The target is a DUF4878 domain-containing protein from a Solirubrobacterales bacterium.

Target sequence: MFSSVDKAMADGDFAGACARFSSHQQATIVAGANRAGIKVTACAGALSTLIKRTGITRAQLAQTFGGGAAPKVQAVSVHGNQATVTYTTSTQGRKYTETDALVRESGQWKADRVVKRDPSG

Starting antibody Fv, numbered sequentially along each chain: VH: EVQLVESGGGLVKPGGSLRLSCAASGFTFSSYWMSWVRQTPEKRLEWVATISSDGSLKYFPDSVQGRFTISRDNAKNSLYLQMNSLRAEDTAVYYCARTILLNGSPAMDSWGQGTTVTVSS VL: DIVMTQTPLSLSVTPGQPASISCKSSQSDRWLILLRYLNWYLQKPGQSPQLLIYLASRRYSGVPDRFSGSGSGTDFTLKISRVEAEDVGVYYCLQLVGDKETFGGGTKVEIK

Here is the predicted structure of the unmutated complex.
């Protein structure tokens, strides 16, 4: 689930990444692109335009999202259509404990936001 | 030469209202995004509002959302900040700033001299 | 809300010596990395802020090459290779994430 978002981002598959985001996170991404003067209405178009403008390479994306140990889940909390997941992960060679918020939309759990992220080792 | 001149500052009681103006010259005002930033007596800088070049997009931090309104009149090269329900913590020097895109990155590249707002009983 | 923590709060530098200022963001949402913009501003005594660095590392037009920015993610650094008298003032980082901007608390630089 959350590793699927990271894989899509690392691969430059922005349609795949956006499909795994909640409607709220997709709207955040579109609003952020519009805040930077990019006239887009869809999450995938926002991400693809942002990467072109910033000059971030596919290798830099792969390094940011793709280079860690498999996440180890430590806790899950589910309340109706909302959930949090706490797990260990790594980014750029450093280990973190991360808590993500998820929401259930149209029968699927979607990544909504990163609630917190703390160094774990 | 880019010039931005703020006006309309003054002393106001808590709960009161005040309207700030910013007169722009030396550039094509209608082509640029504009922002308001304030500086508290403790010298902290706080972003207050941003408006797109055609006025269709407006952004605020949570601290002023619902109390402040930003607007522009492109025919008069003027930017406005309407401040309602003023609080003591709104006391600051208010700067208007031109916001440009530098390699797709928003940045405030020209600032006015500021106008002082004091909220005190 | 995002907090931008600058360190040190102040520093006193012998002319010609280097200076280094740190800015750390509490925003760790890595999914928003493409929406993260870090700028540096200088406010000289009695003046309005002026833009120095955008996109974490790019010098604005007219900014001397003794200023350099670096960093990514949550940790950013502004370096002045040889501090001059005209560099005195308060330095602020600013992060835009999504549609919100947050300034750091400022770092006062002075000559000793």
């Amino acid at each position: 689930m959350f590793s699927s978002v990271d894989k899509a981002m690392a691969d430059g598959d922005f349609a795949g990444a956006c499909a795994r985001f909640s409607s709220h996170q997709q709207a955040t991404i579109v609003a952020g692109a519009n805040r930077a003067g990019i006239k887009v209405t869809a999450c995938a178009g926002a991400l693809s335009t942002l990467i072109k403008r910033t000059g971030i390479t596919r290798a830099q994306l792969a390094q940011t999202f793709g280079g860690g140990a498999a996440p180890k889940v430590q806790a899950v909390s589910v309340h109706g259509n909302q959930a949090t997941v706490t797990y260990t992960t790594s980014t750029q060679g450093r280990k973190y404990t991360e808590t993500d918020a998820l929401v259930r939309e149209s029968g699927q759990w979607k990544a909504d936001r990163v609630v917190k992220r703390d160094p774990s080792g | 030469e880019v010039q931005l001149v703020e006006s309309g500052g003054g002393l106001v009681k808590p709960g009161g209202s005040l309207r700030l103006s910013c007169a722009a010259s030396g550039f094509t005002f209608s082509s640029y995004w504009m922002s308001w930033v304030r500086q508290t007596p403790e010298k902290r800088l706080e972003w207050v509002a941003t408006i797109s070049s055609d006025g269709s997009l407006k952004y605020f931090p949570d601290s002023v959302q619902g109390r402040f309104t930003i607007s522009r009149d492109n025919a008069k090269n003027s930017l406005y900040l309407q401040m309602n329900s003023l609080r003591a913590e709104d006391t600051a020097v208010y700067y208007c700033a031109r916001t440009i895109l530098l390699n797709g990155s928003p940045a405030m590249d020209s600032w006015g001299q500021g106008t002082t707002v004091t909220v005190s009983s | 809300d995002i907090v931008m923590t600058q360190t040190p709060l102040s520093l006193s530098v012998t002319p010609g010596q280097p200076a280094s200022i740190s800015c750390k963001s509490s925003q760790s949402d890595r999914w928003l990395i493409l929406l993260r913009y870090l700028n540096w501003y200088l406010q000289k005594p009695g003046q309005s802020p002026q833009l120095l660095i955008y996109l974490a590392s790019r010098r604005y037009s007219g900014v001397p090459d003794r200023f350099s920015g670096s960093g990514s993610g949550t940790d950013f650094t502004l370096k002045i290779s040889r501090v001059e008298a005209e560099d005195v003032g308060v330095y602020y980082c600013l992060q835009l994430v999504g549609d919100k901007e947050t300034f750091g608390g400022g770092t006062k630089v002075e000559i000793k």

Nothing here has been measured in a laboratory: the structures and the effects on binding are all computed predictions.

## Variant 1: VL I33->F

Q: VL I33, in CDR-L1, rests against target F65. Is the I33->F variant predicted to be a stronger binder than the starting design?

A: No, it is predicted to bind about as well, so the mutation is not kept. The ring reaches both target I56 and F65, but neighbouring VL L34 lets go of I56. The gain and the loss may cancel.

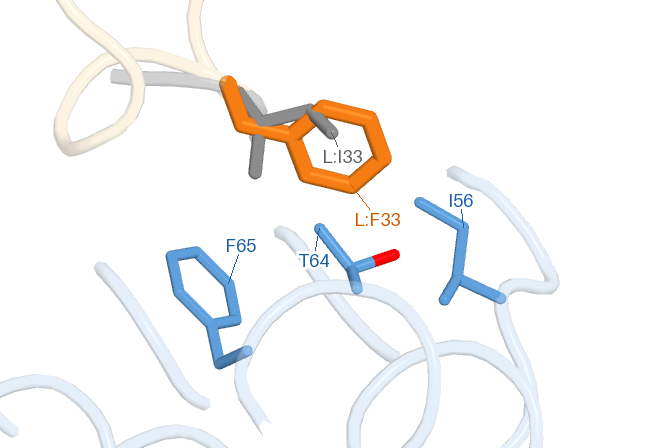
VL I33->F beside target I56, T64 and F65, with the old side chain in gray, the new one in orange and target residues in blue. Throughout, dashed lines are the polar contacts of just the one model drawn; the text follows the consensus of the predictions, so the two can differ.

## Variant 2: VH S53->D

Q: VH S53, in CDR-H2, makes no lasting contact with the target. Would S53->D strengthen the binder's modelled grip?

A: No, predicted binding stays roughly where it was. The aspartate also finds no partner on the target, which probably explains why its charge matters so little.

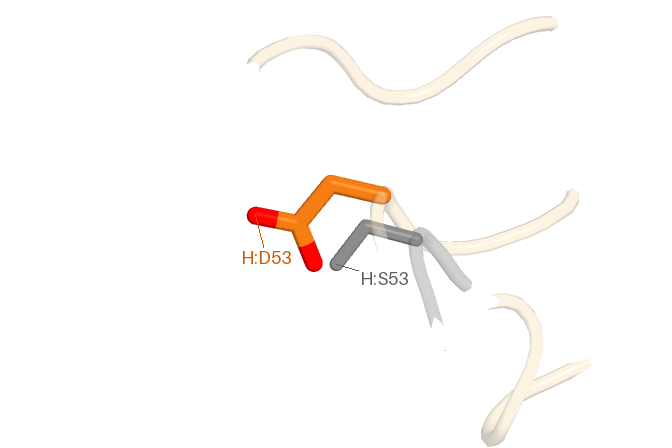
VH S53->D, with no target residue near enough to show.

## Variant 3: VH I100->V

Q: VH I100 lies in CDR-H3 but does not engage the target. Is the I100->V variant expected to be a weaker or stronger partner?

A: Apparently neither, by the prediction. Valine, one carbon smaller, also stays off the target. A contact appears elsewhere, between VL D29 and target R113, without evident benefit.

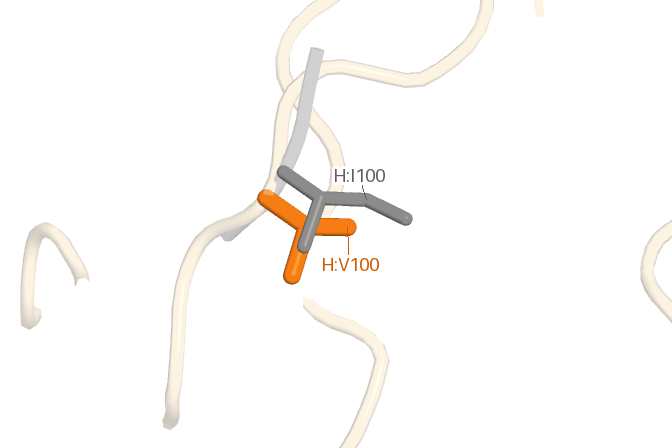
VH I100->V, with no target residue in range.

## Variant 4: VH L101->G

Q: VH L101, in CDR-H3, leans on target A36. How would L101->G change the computed interaction?

A: It likely wouldn't change predicted binding. Glycine only grazes target A36, while the backbone of VH G104 gains a hydrogen bond to the backbone of that alanine. This bond may make up for the missing side chain.

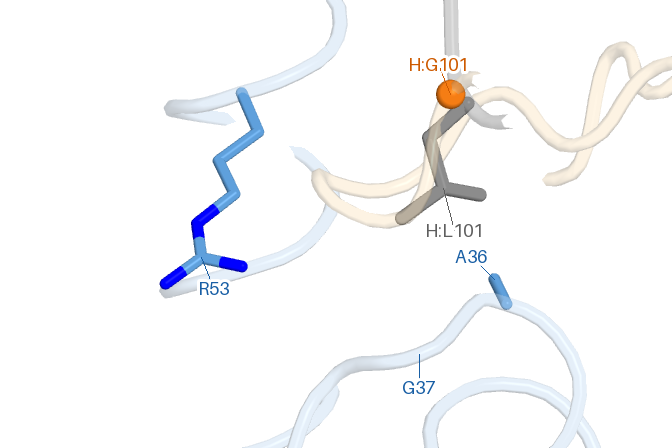
VH L101->G near target A36, G37 and R53.

## Variant 5: VL I33->L

Q: VL I33 touches target F65, and leucine offers the same atoms branched differently. How would you describe the impact of I33->L on predicted binding?

A: Most likely negligible in the model. Leucine gives up target F65 and only brushes T64, which suggests that the isoleucine's contact contributes little.

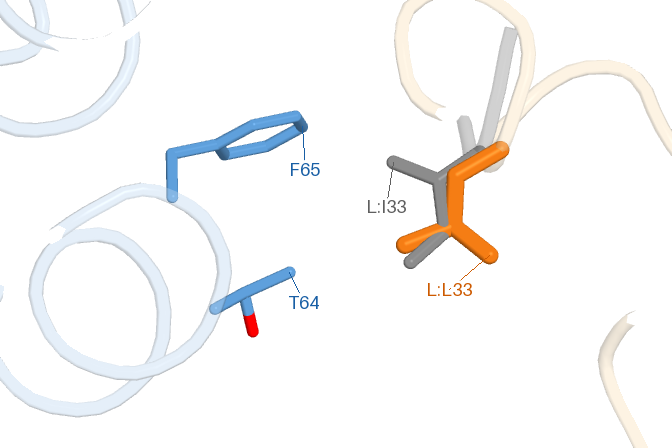
VL I33->L beside target T64 and F65.

## Variant 6: VL L35->Y and VL G98->L

Q: VL L35, in CDR-L1, nestles against target I29, G32 and L50, while VL G98, in CDR-L3, skims target G32 and R35. Are L35->Y and G98->L together a predicted gain in affinity?

A: No, computed affinity is essentially unchanged. The tyrosine keeps target G32 and L50 and hydrogen-bonds to the backbone of I29, and the new leucine meets target T28. Other contacts come and go, with VL D29 losing its hydrogen bond to the backbone of target V114. This looks like an even trade, though neither mutation is tested alone.

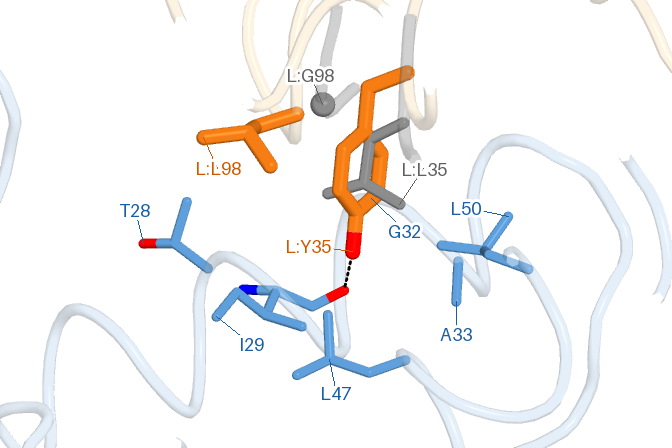
VL L35->Y and VL G98->L with target T28, I29, G32, A33, L47 and L50.

## Variant 7: VL E101->Y

Q: VL E101, in CDR-L3, lies against target R35 and forms a salt bridge with it. Is the E101->Y variant modelled as a stronger binder?

A: No, it is expected to bind about as well. Tyrosine loses the salt bridge but stays against target R35, and several contacts shift elsewhere. Aromatic rings sit favorably against arginine, which may offset the lost charge pair.

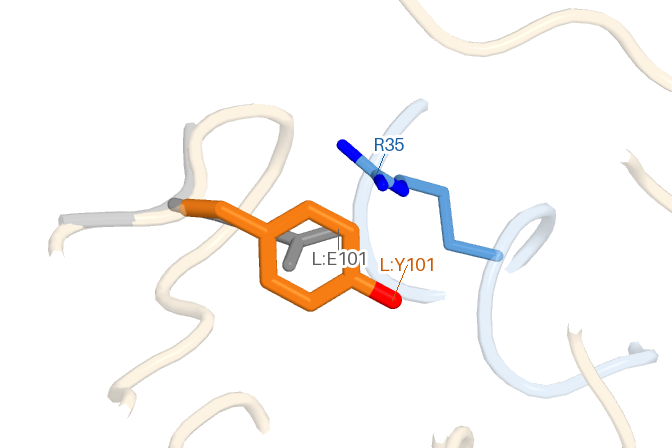
VL E101->Y at target R35, with the old binder laid onto the new pose.

## Variant 8: VH W33->Y

Q: VH W33, in CDR-H1, covers target R35 and G37. Would W33->Y tighten the predicted grip?

A: No, modelled binding stays about level. The smaller ring still meets target R35 and swaps the G37 contact for a hydrogen bond to the backbone of target N34. Either aromatic residue seems to serve here.

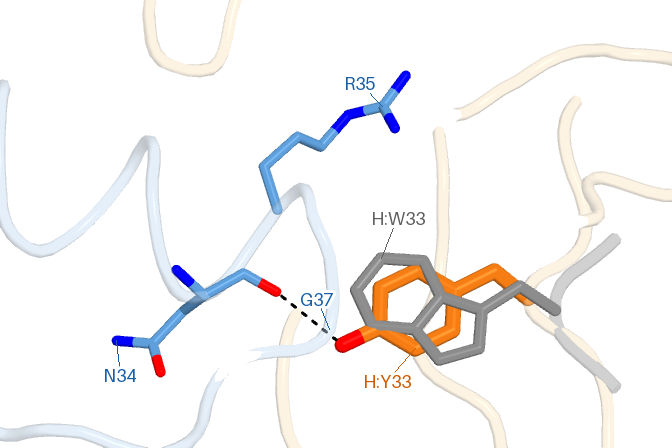
VH W33->Y beside target N34, R35 and G37.

## Variant 9: VL R30->G

Q: VL R30, in CDR-L1, forms salt bridges with target D6 and E98 and a hydrogen bond with Y87, while sitting near the like charge of target R117. Is the R30->G variant a weaker or stronger partner in the model?

A: Far weaker, the prediction says. Glycine loses all those bonds and hardly reaches target V114. Its neighbours suffer too: VL D29 loses its hydrogen bond to target V114, and VL W31 its hydrogen bond to target D6. The arginine probably anchors this stretch of the loop.

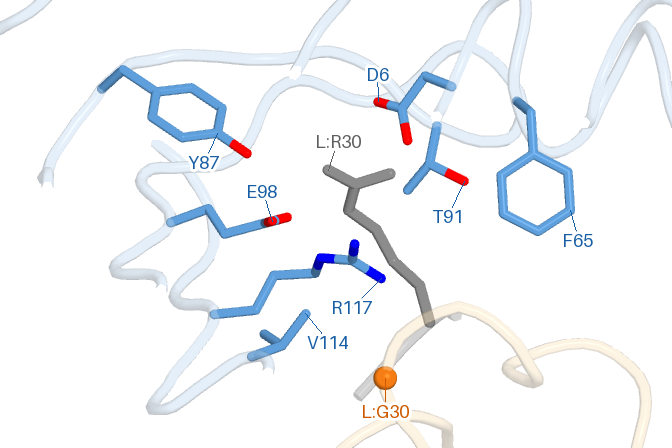
VL R30->G among target D6, F65, Y87, T91, E98, V114 and R117.

## Variant 10: VL R30->V

Q: The starting design is still the best design so far, with VL R30 bonded to target D6, Y87 and E98. How would R30->V change the modelled interaction?

A: It is predicted to weaken it greatly. Valine settles against target F65 and R117, but the salt bridges and the same hydrogen bonds disappear. Since valine fares poorly too, glycine's flexibility is unlikely to be the whole explanation. The site seems to need arginine's reach and charge.

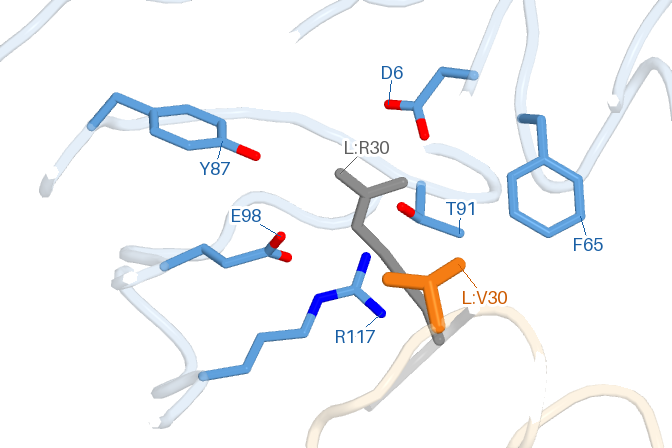
VL R30->V among target D6, F65, Y87, T91, E98 and R117.

## Variant 11: VL R36->S

Q: VL R36, in CDR-L1, has no consistent partner on the target. How would you describe the impact of R36->S on computed binding?

A: Positive, most likely: predicted binding improves, and this becomes the best design so far. Serine does not engage the target either. Elsewhere, VH W33 shifts from target G37 to N34 and VH Y59 gains target A31, while VH P106 loses target A36 and VL L34 loses target I56. Much the same shifts accompany VL E101->Y without benefit, so the contacts do not explain the gain.

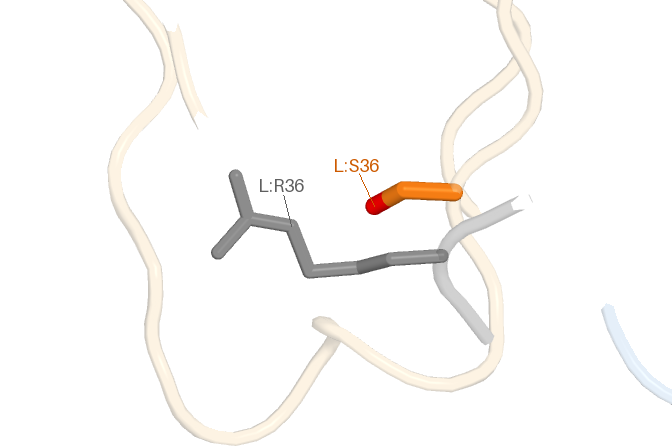
VL R36->S, with no target residue close enough to appear.

## Variant 12: VH L57->R and VL G98->R

Q: With VL S36 carried forward, VH L57 in CDR-H2 touches target N34, and VL G98 lightly brushes target T28, A31, G32 and R35. Do L57->R and G98->R together raise predicted affinity?

A: No, they reduce computed affinity, and both are dropped. VH R57 still touches target N34 and VL R98 reaches target T28, but neither forms a salt bridge. Among other shifts, VH Y59 loses target A31 and VH L101 loses target A36. Extra positive charge near target R35 may be unfavorable, although the loss cannot be assigned to either mutation.

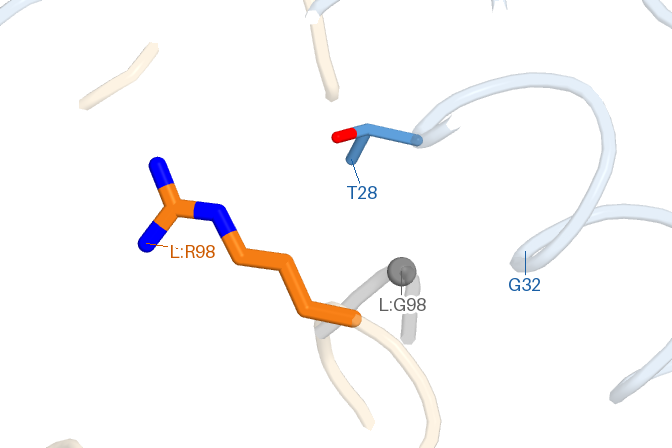
VL G98->R beside target T28 and G32.

## Variant 13: VH I100->V

Q: VH I100 also stays off the target in the design carrying VL S36. Is the I100->V variant predicted to be a stronger binder in this setting?

A: No, it is modelled as binding about as well, so isoleucine stays. Valine again makes no lasting contact, and VL L34 slips off target L50 at no apparent cost.

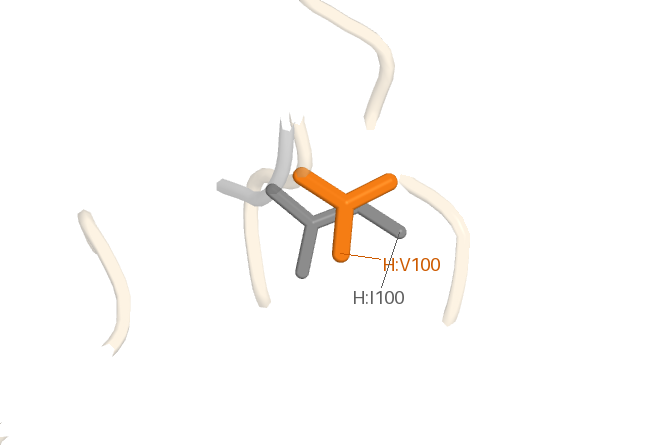
VH I100->V, with no target residue near enough to draw.

## Variant 14: VH T99->V and VL I33->F

Q: In the best design so far, VH T99 in CDR-H3 does not engage the target, and VL I33 only grazes target T64. Would T99->V with I33->F strengthen the modelled grip?

A: Yes, the pair strengthens predicted binding, and both mutations are kept. VH V99 stays off the target, while VL F33 lies against target I56 and F65 with no contact lost elsewhere. Better coverage of this hydrophobic patch is a plausible reason. However, I33->F alone makes little difference to the starting design, so the gain may depend on VH V99, VL S36 or both.

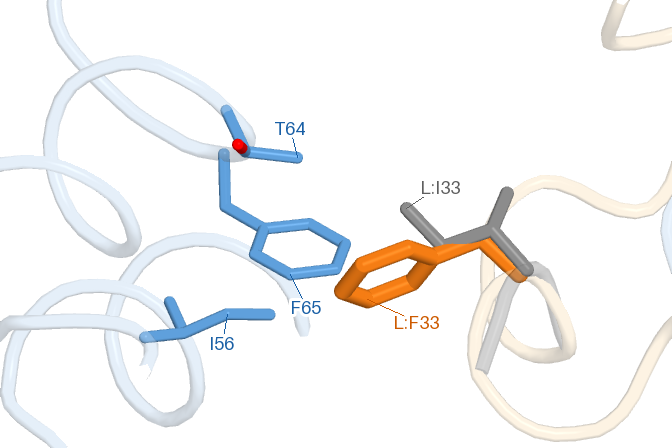
VL I33->F with target I56, T64 and F65.

## Variant 15: VH G104->L

Q: In the best design so far, VH G104 in CDR-H3 hydrogen-bonds through its backbone to target R53. Is the G104->L variant expected to be a weaker or stronger partner?

A: Apparently neither, as computed, and glycine stays. Leucine rests against target R53 in place of the hydrogen bond, while VL S28 gains target K116 and VL L34 regains target I56. The added packing may simply balance the lost bond.

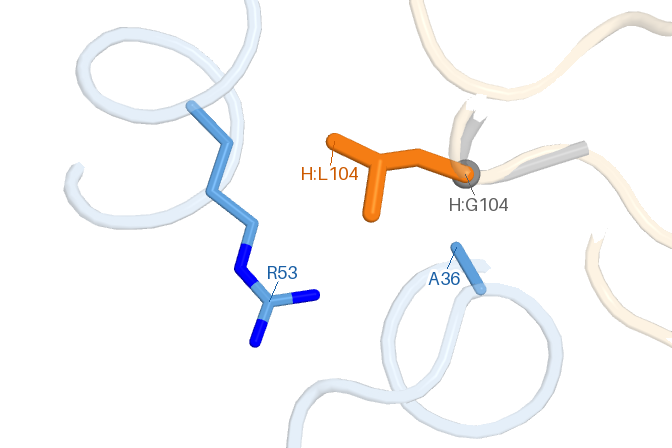
VH G104->L near target A36 and R53.

## What this target wants from a binder

The best design overall carries VL R36->S, VL I33->F and VH T99->V. It is predicted to bind better than the starting design, and its interface is modelled with confidence.

Final sequence: VH: EVQLVESGGGLVKPGGSLRLSCAASGFTFSSYWMSWVRQTPEKRLEWVATISSDGSLKYFPDSVQGRFTISRDNAKNSLYLQMNSLRAEDTAVYYCARVILLNGSPAMDSWGQGTTVTVSS VL: DIVMTQTPLSLSVTPGQPASISCKSSQSDRWLFLLSYLNWYLQKPGQSPQLLIYLASRRYSGVPDRFSGSGSGTDFTLKISRVEAEDVGVYYCLQLVGDKETFGGGTKVEIK

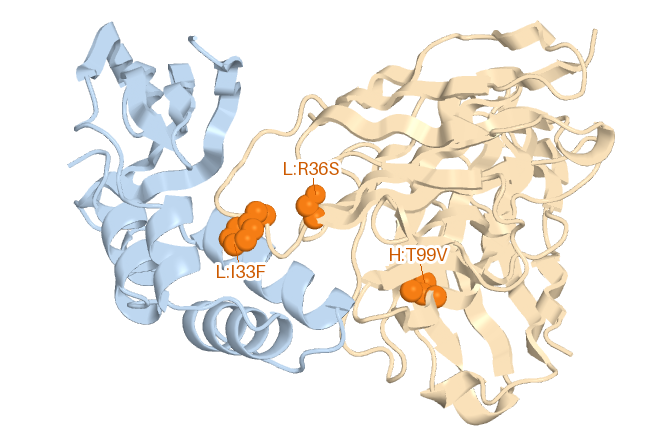
The whole final complex, with the target in pale blue, the binder in pale orange and side chains that differ from the start as orange spheres.

The predictions favor an interface led by CDR-L1, above all an arginine at VL 30 that reaches target D6, E98 and Y87. Beside it, VL D29 bonds to the backbone of target V114, and VL W31 sits among target V5, F21, F65, A111 and V114, though neither position is varied here. Hydrophobic side chains at VL 32 to 35 cover target I29, L50, I51, I56 and F65. Phenylalanine at VL 33 is favored in combination with VL S36 and VH V99, which themselves stay off the target.

A second cluster surrounds target R35, using VH W33, T50 and Y59 and VL L96, D99 and E101. It appears more forgiving, accepting tyrosine at either VH 33 or VL 101.

The predictions argue against replacing VL R30 with a small uncharged residue, against adding arginines at VH 57 and VL 98 together, and against keeping arginine at VL 36, where serine does better.